# Nanobody variants against a bacterial carrier domain-containing protein

The target is a bacterial carrier domain-containing protein, or possibly one domain of it.

Target sequence: MNEKLRNIFASVLDIPLEEVTDELAYGQHDKWDSMSHMMLIADIESNFDIMIDTDDIIDMSSFAKAQEIVAKYESE

Starting nanobody, the binder (numbered sequentially, not by an antibody scheme): QLQLVESGGGLVQAGGSMRLSCAASGTIAQATVGWHRQAPGKQRELVAKIQGGRIYADDSVKGRFTISRDNTKNTVYLQMNSLKVEDTAVYYCAAVSYDDIPKLYWGQGTQVTVSS

Co-folded model of the target and the binder:
Amino acid sequence: MNEKLRNIFASVLDIPLEEVTDELAYGQHDKWDSMSHMMLIADIESNFDIMIDTDDIIDMSSFAKAQEIVAKYESE
Amino acid sequence: QLQLVESGGGLVQAGGSMRLSCAASGTIAQATVGWHRQAPGKQRELVAKIQGGRIYADDSVKGRFTISRDNTKNTVYLQMNSLKVEDTAVYYCAAVSYDDIPKLYWGQGTQVTVSS
Repeated sequence: MNEKLRNIFASVLDIPLEEVTDELAYGQHDKWDSMSHMMLIADIESNFDIMIDTDDIIDMSSFAKAQEIVAKYESE
Repeated sequence: QLQLVESGGGLVQAGGSMRLSCAASGTIAQATVGWHRQAPGKQRELVAKIQGGRIYADDSVKGRFTISRDNTKNTVYLQMNSLKVEDTAVYYCAAVSYDDIPKLYWGQGTQVTVSS
């Protein structure tokens, strides 16, 4: 699960895997802007077959937060 | 500031159909738009959402509700078929705009009442 999510972040943001750390945050990295945020949500939903709530889209402000949010939807 | 106005709600008999509209004051072509509902005494829940060409619906409404978007009218629709009494709720339109920073906007809601 965390490996799958890390690969999605690296691919969508076009950054090396080693840069996808728990501290990676929206606004911290030049490659993570509003457009790539939209793409991150879409790819996460597709790859995990989940529907992320609008509140959680806003709250997904870091890779650490993304892991918490996705885990919530997979545990049903 | 994006403004959302819902319309199309009202009273309908079980088994019936209804279409809700969510008109936006600006372009929503790049936005994530969702329909939520809140039944009396219940928490607000996401029913369906659309982003680009991707459509998602909650399991409780799959096959009955269809979300769609008309970018030329800046309007998102929720087509509700085979309505049940438990679909009775206030339905809210919500949009996430990505123009600057991700921002969430809400409409005022429209009442849908399904009678048996």

All structures and outcomes here are predictions, with no affinity measurements behind them.

## Design 1: Q30V

Q30V, in the binder's CDR1 loop, ranks worse than the starting sequence, which serves as the template until a design outperforms it. Q30 only grazes target M38, and the valine variant cannot be placed confidently on the target. So faint a contact does not explain the loss.

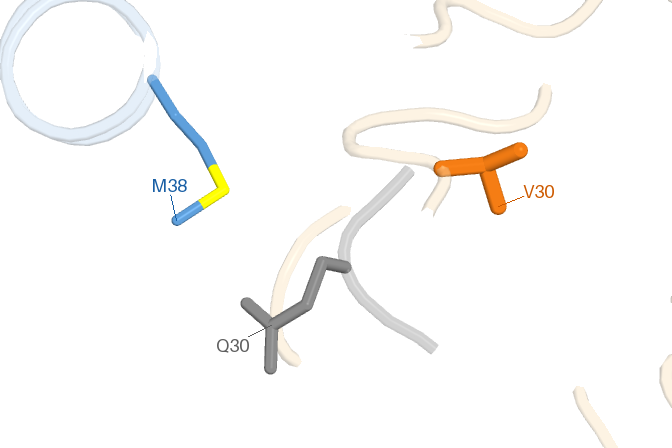
Q30V near target M38, overlaid on the template's pose, with the old side chain gray, the new one orange and target residues blue. Only one of the repeated predictions is pictured each time, with dashes for its possible hydrogen bonds; the text goes by what most predictions agree on, which may be fewer bonds.

## Design 2: V96W

The CDR3 swap V96W is disfavored by the calculation. V96 rests against target T54, I57 and I58, a largely nonpolar helical patch. With tryptophan no reliable complex emerges, perhaps because the indole ring needs more room.

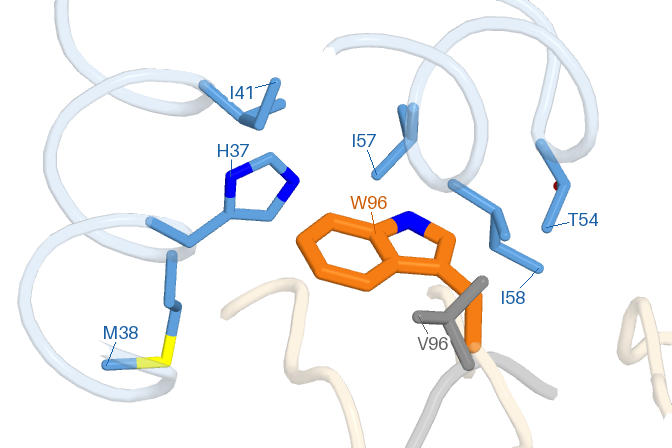
V96W among target H37, M38, I41, T54, I57 and I58.

## Design 3: Y98H

Y98H, also in CDR3, underperforms in silico. Y98 lies against target S34, M38 and I57, and its backbone hydrogen-bonds to S34. The variant's placement is uncertain, but the smaller, more polar histidine may cover this surface less well.

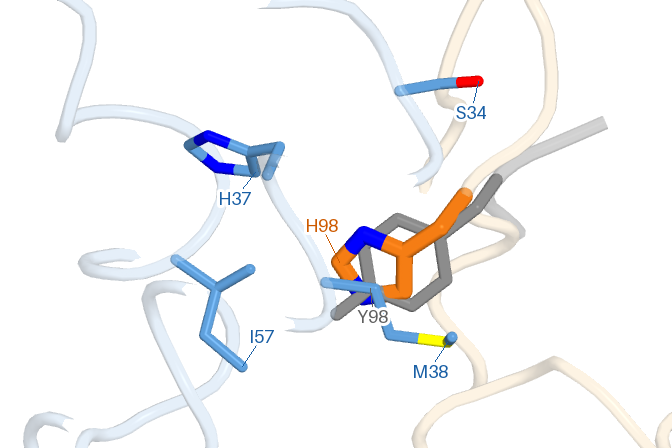
Y98H overlaid on the template's pose, with target S34, H37, M38 and I57.

## Design 4: Y98L

Y98L ranks worse than the template and yields no dependable binding geometry. Leucine is nonpolar, so hydrophobicity alone seems unable to replace the reach and flat shape of tyrosine over target M38 and I57.

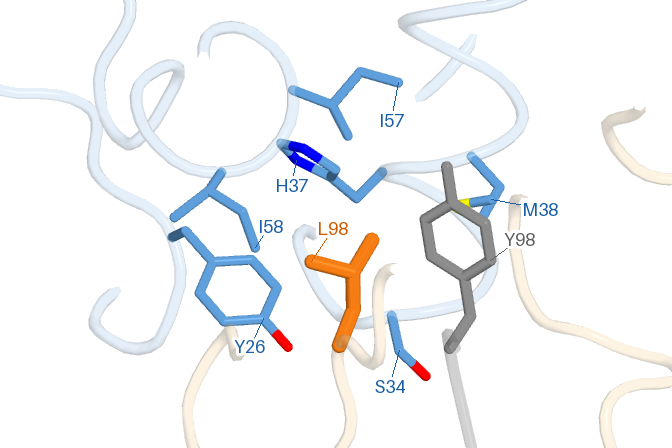
Y98L with target Y26, S34, H37, M38, I57 and I58.

## Design 5: K49R and Y98E

The calculation disfavors K49R combined with Y98E. In CDR2, K49 forms a salt bridge with target E45, contacts M51 and hydrogen-bonds to the I52 backbone. Arginine keeps the charge but alters its geometry, while glutamate replaces the ring of binder Y98 with an acid. The complex is poorly defined, and either swap could be responsible.

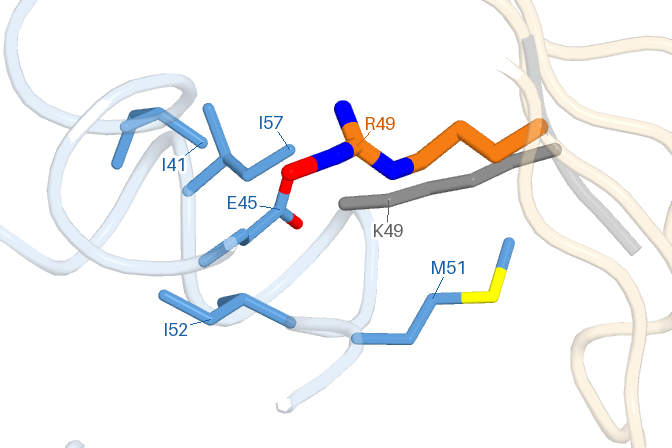
K49R with target I41, E45, M51, I52 and I57.

## Design 6: D58T

D58T, in CDR2, ranks better and becomes the template. Aspartate and threonine both merely brush target M51, so the contacts leave the gain unexplained.

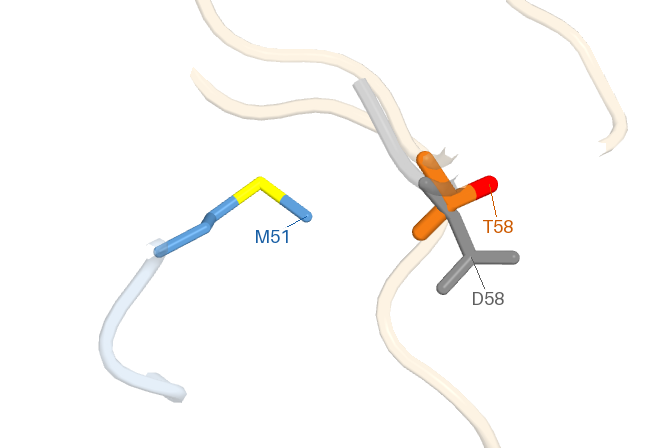
D58T beside target M51.

## Design 7: Y98D and I101L

Together, Y98D and I101L rank far worse than the new template, with no trustworthy pose. Aspartate removes the ring that meets target M38 and I57, and leucine reshapes a CDR3 side chain that leans on target Y26. Charge near a nonpolar surface is a plausible cost, though neither swap is isolated.

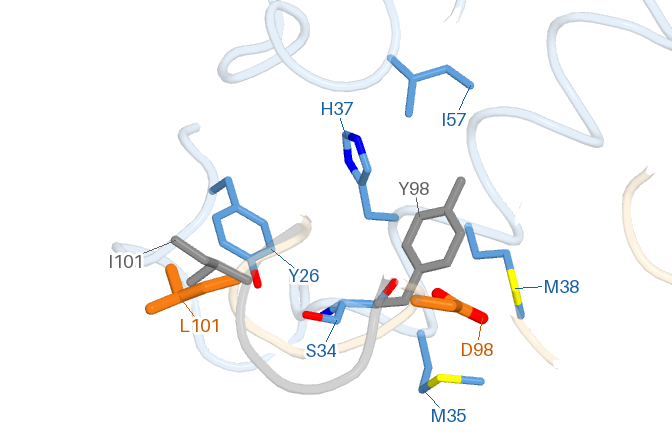
Y98D and I101L overlaid on the template's pose, with target Y26, S34, M35, H37, M38 and I57.

## Design 8: V96I

V96I underperforms by a wide margin in silico, and the binder's position becomes uncertain. Isoleucine adds just one carbon. Alongside V96W, this suggests that the space against target T54, I57 and I58 closely fits valine.

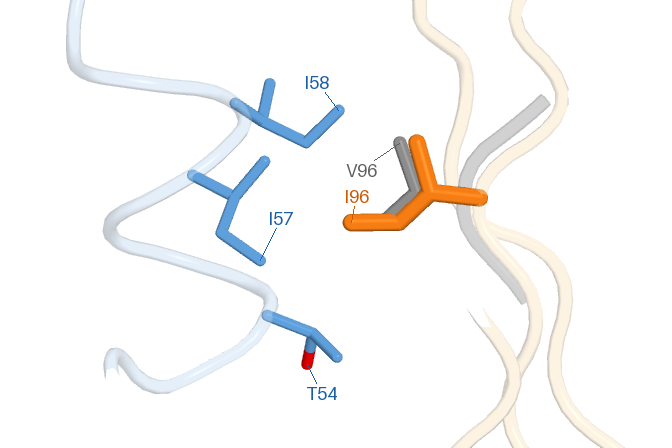
V96I against target T54, I57 and I58.

## Design 9: Y56M and I101P

Y56M with I101P is strongly favored by the calculation, and both swaps enter the template. In CDR2, M56 gives up the tyrosine's hydrogen bond to target E45 but still lies against E45 and M51. P101 contacts target Y26, as isoleucine does.

Nearby, binder R54 trades a hydrogen bond to the target A42 backbone for a salt bridge with E45, and binder D100 gains a hydrogen bond to target Y26. Methionine may free E45 for the arginine, and proline may stiffen CDR3 in a useful shape, but their contributions cannot be separated.

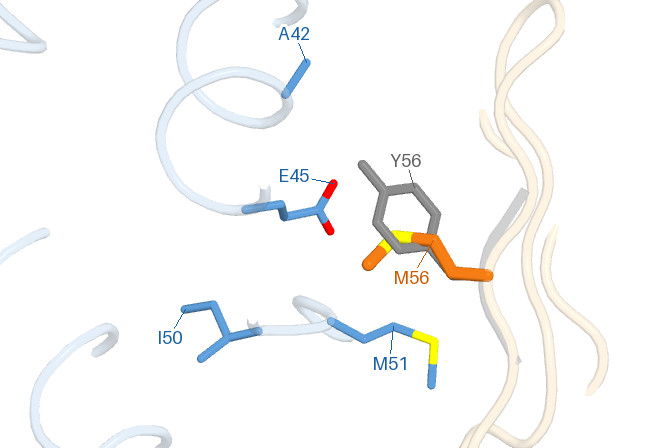
Y56M with target A42, E45, I50 and M51.

## Design 10: T58D

T58D, which restores the starting residue, outperforms the template in silico and is carried forward. T58 now sits against target M51, whereas aspartate makes only glancing contact. The contacts do not explain why the preference of design 6 reverses; it may depend on the swaps made in between.

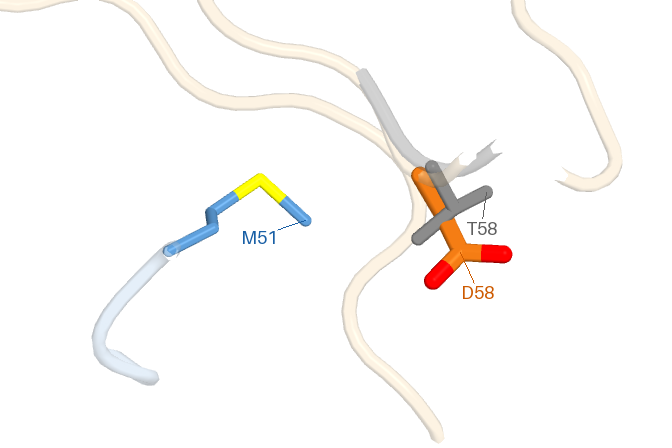
T58D beside target M51.

## Design 11: P102N

P102N, in CDR3, ranks far worse. Proline rests on target Y26, while asparagine only skims Y26 and I58. Binder D100 loses its hydrogen bond to Y26, and binder Y98 leaves target I57. New contacts, including binder P101 against Y26, apparently fail to compensate. Proline probably provides both a nonpolar surface and a constraint on the loop.

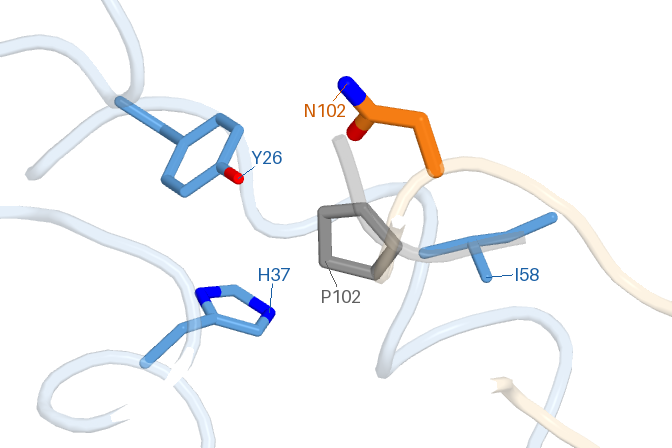
P102N with target Y26, H37 and I58.

## Design 12: Y98H

Applied to the current template, Y98H is again disfavored. Histidine scarcely reaches target S34 and M35, losing the backbone hydrogen bond to S34 and the packing against M38 and I57. Binder T32 and V96 also lose contact with target I57 and I58, respectively. Although other contacts form, tyrosine appears to help seat its neighbors.

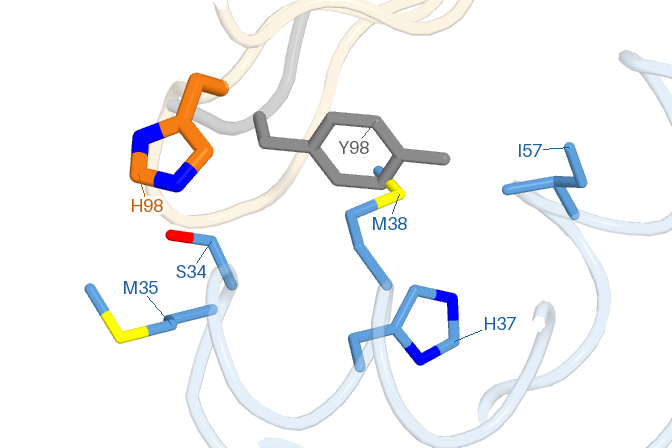
Y98H with target S34, M35, H37, M38 and I57.

## Design 13: R54E and K103I

The pair R54E and K103I underperforms in silico. R54 contacts target A42 and pairs with E45, whereas E54 holds no stable contact, plausibly because like charges repel. In CDR3, residue 103 stays at the fringe of target I58. The lost salt bridge is the likelier cause, though R54E is not tested alone.

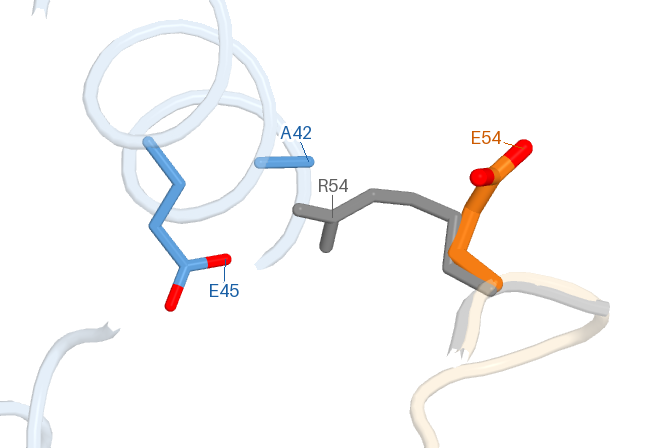
R54E with target A42 and E45.

## Design 14: T32L

T32L, in CDR1, ranks worse. Leucine keeps the threonine's contact with target I57 and also reaches M38, but binder V96 and Y98 both come away from I57. The larger side chain may win its extra contact at its neighbors' expense.

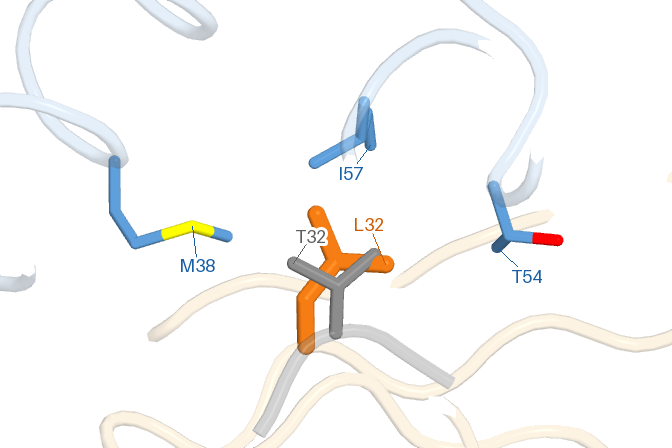
T32L with target M38, T54 and I57.

## Design 15: V96E and Y98H

The calculation strongly disfavors V96E with Y98H and finds no convincing arrangement of the two proteins. Y98H alone costs less on this template, which suggests an added penalty from glutamate. Its charge would face target I57 and I58, where valine fits.

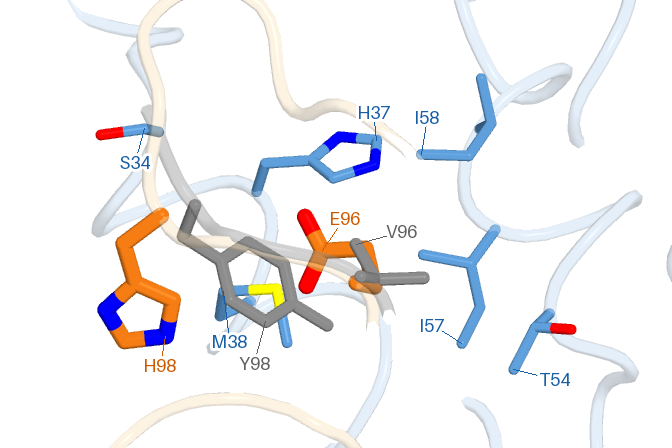
V96E and Y98H with target S34, H37, M38, T54, I57 and I58.

## Design 16: K49T

With K49T the design ranks far worse and cannot be positioned reliably. Threonine is neutral and short, so it presumably preserves neither the salt bridge to target E45 nor the hydrogen bond to the I52 backbone.

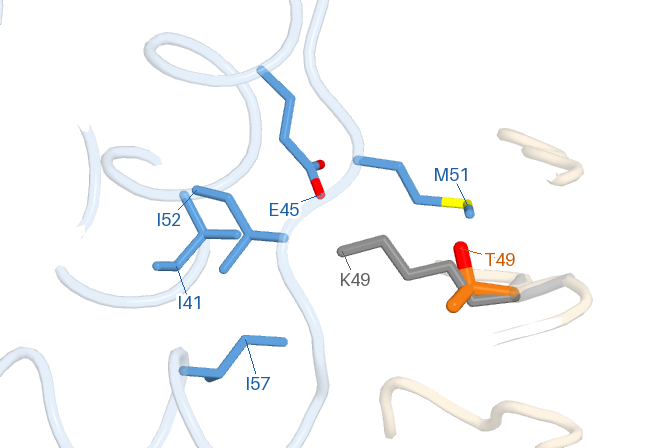
K49T overlaid on the template's pose, with target I41, E45, M51, I52 and I57.

## Design 17: T32V and D99T

T32V plus D99T is disfavored by the calculation. V32 still meets target I57, and CDR3 residue 99 remains marginal to target Y26 and S34. Among other shifts, binder Y98 exchanges target I57 for M35, as it does with T32L. That may matter, since the swapped residues' own contacts do not explain the result.

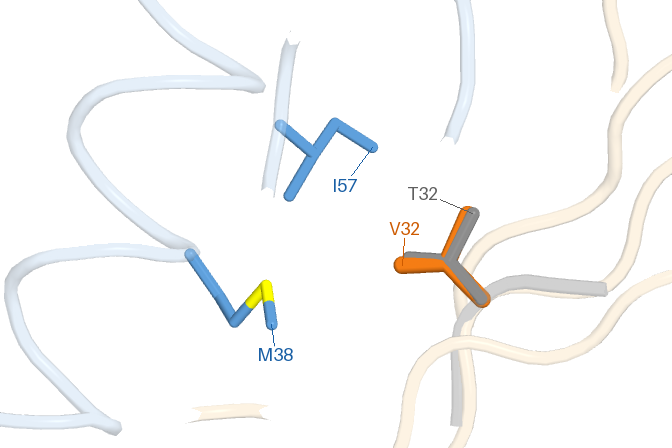
T32V with target M38 and I57.

## Design 18: T32F and L104Y

T32F and L104Y together underperform heavily in silico, leaving the binding mode unresolved. In the template, T32 touches target I57, and L104 in CDR3 lies across target T54, D55 and I58. Either aromatic ring could crowd this helix.

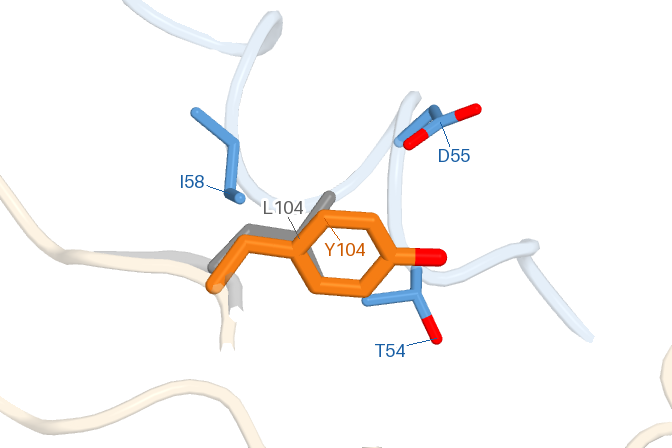
L104Y with target T54, D55 and I58.

## Design 19: P102D and L104R

Combining P102D and L104R gives a design that ranks far worse. R104 gains a salt bridge with target D55 and retains I58 but loses T54. D102 leaves target Y26, as does the hydrogen bond from binder D100, and binder T32 and V96 part from target I57. The new charge pair seems a poor exchange for this packing, although the swaps are not separated.

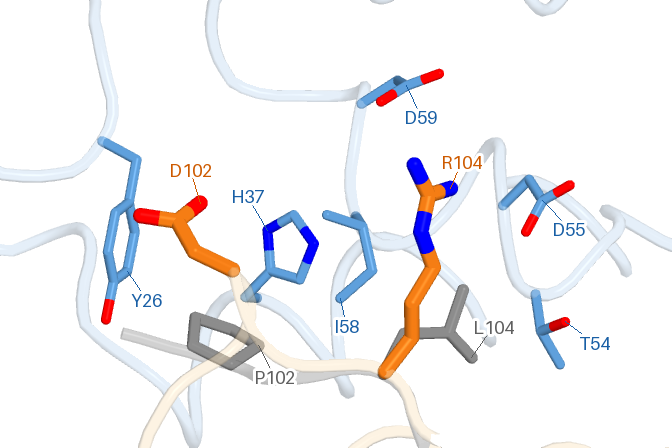
P102D and L104R with target Y26, H37, T54, D55, I58 and D59.

## The final design

Design 10 is the best overall. It differs from the start only by Y56M and I101P, ranks far better, and has a confidently predicted interface.

Final sequence: QLQLVESGGGLVQAGGSMRLSCAASGTIAQATVGWHRQAPGKQRELVAKIQGGRIMADDSVKGRFTISRDNTKNTVYLQMNSLKVEDTAVYYCAAVSYDDPPKLYWGQGTQVTVSS

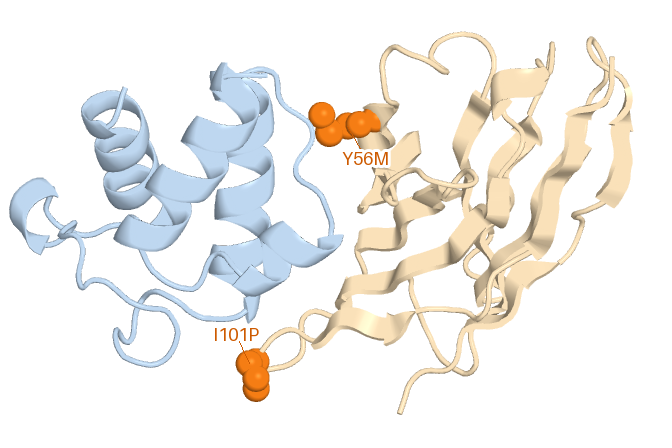
The final complex, with the target pale blue, the binder pale orange and the Y56M and I101P side chains as orange spheres.

## What the predictions favor

The predictions favor close-fitting side chains over the target's nonpolar M38, I57 and I58 and the adjoining T54. On the binder, these are a small threonine at 32, valine at 96, a tyrosine ring at 98 and leucine at 104. Framework H36 adds hydrogen bonds to target D53 and T54, while binder L46 and Q51 contact target M51 and M38, respectively; these three positions are untested.

Around target E45, the calculation prefers positive charge from binder K49 and R54, beside a flexible, nonpolar M56. At target Y26, it prefers packing from binder P102 and a hydrogen bond from D100. Binder M56 and P101 are supported only as a pair, and the preference at binder 58 varies with context.

The changes to avoid in the binder, as predicted, are extra bulk at 32 or 96, charge at 96, and replacement of K49, Y98 or P102. Paired swaps also argue, less directly, against an acid at 54 and a larger residue at 104. A new contact tends not to be favored when it comes with lost packing on target I57.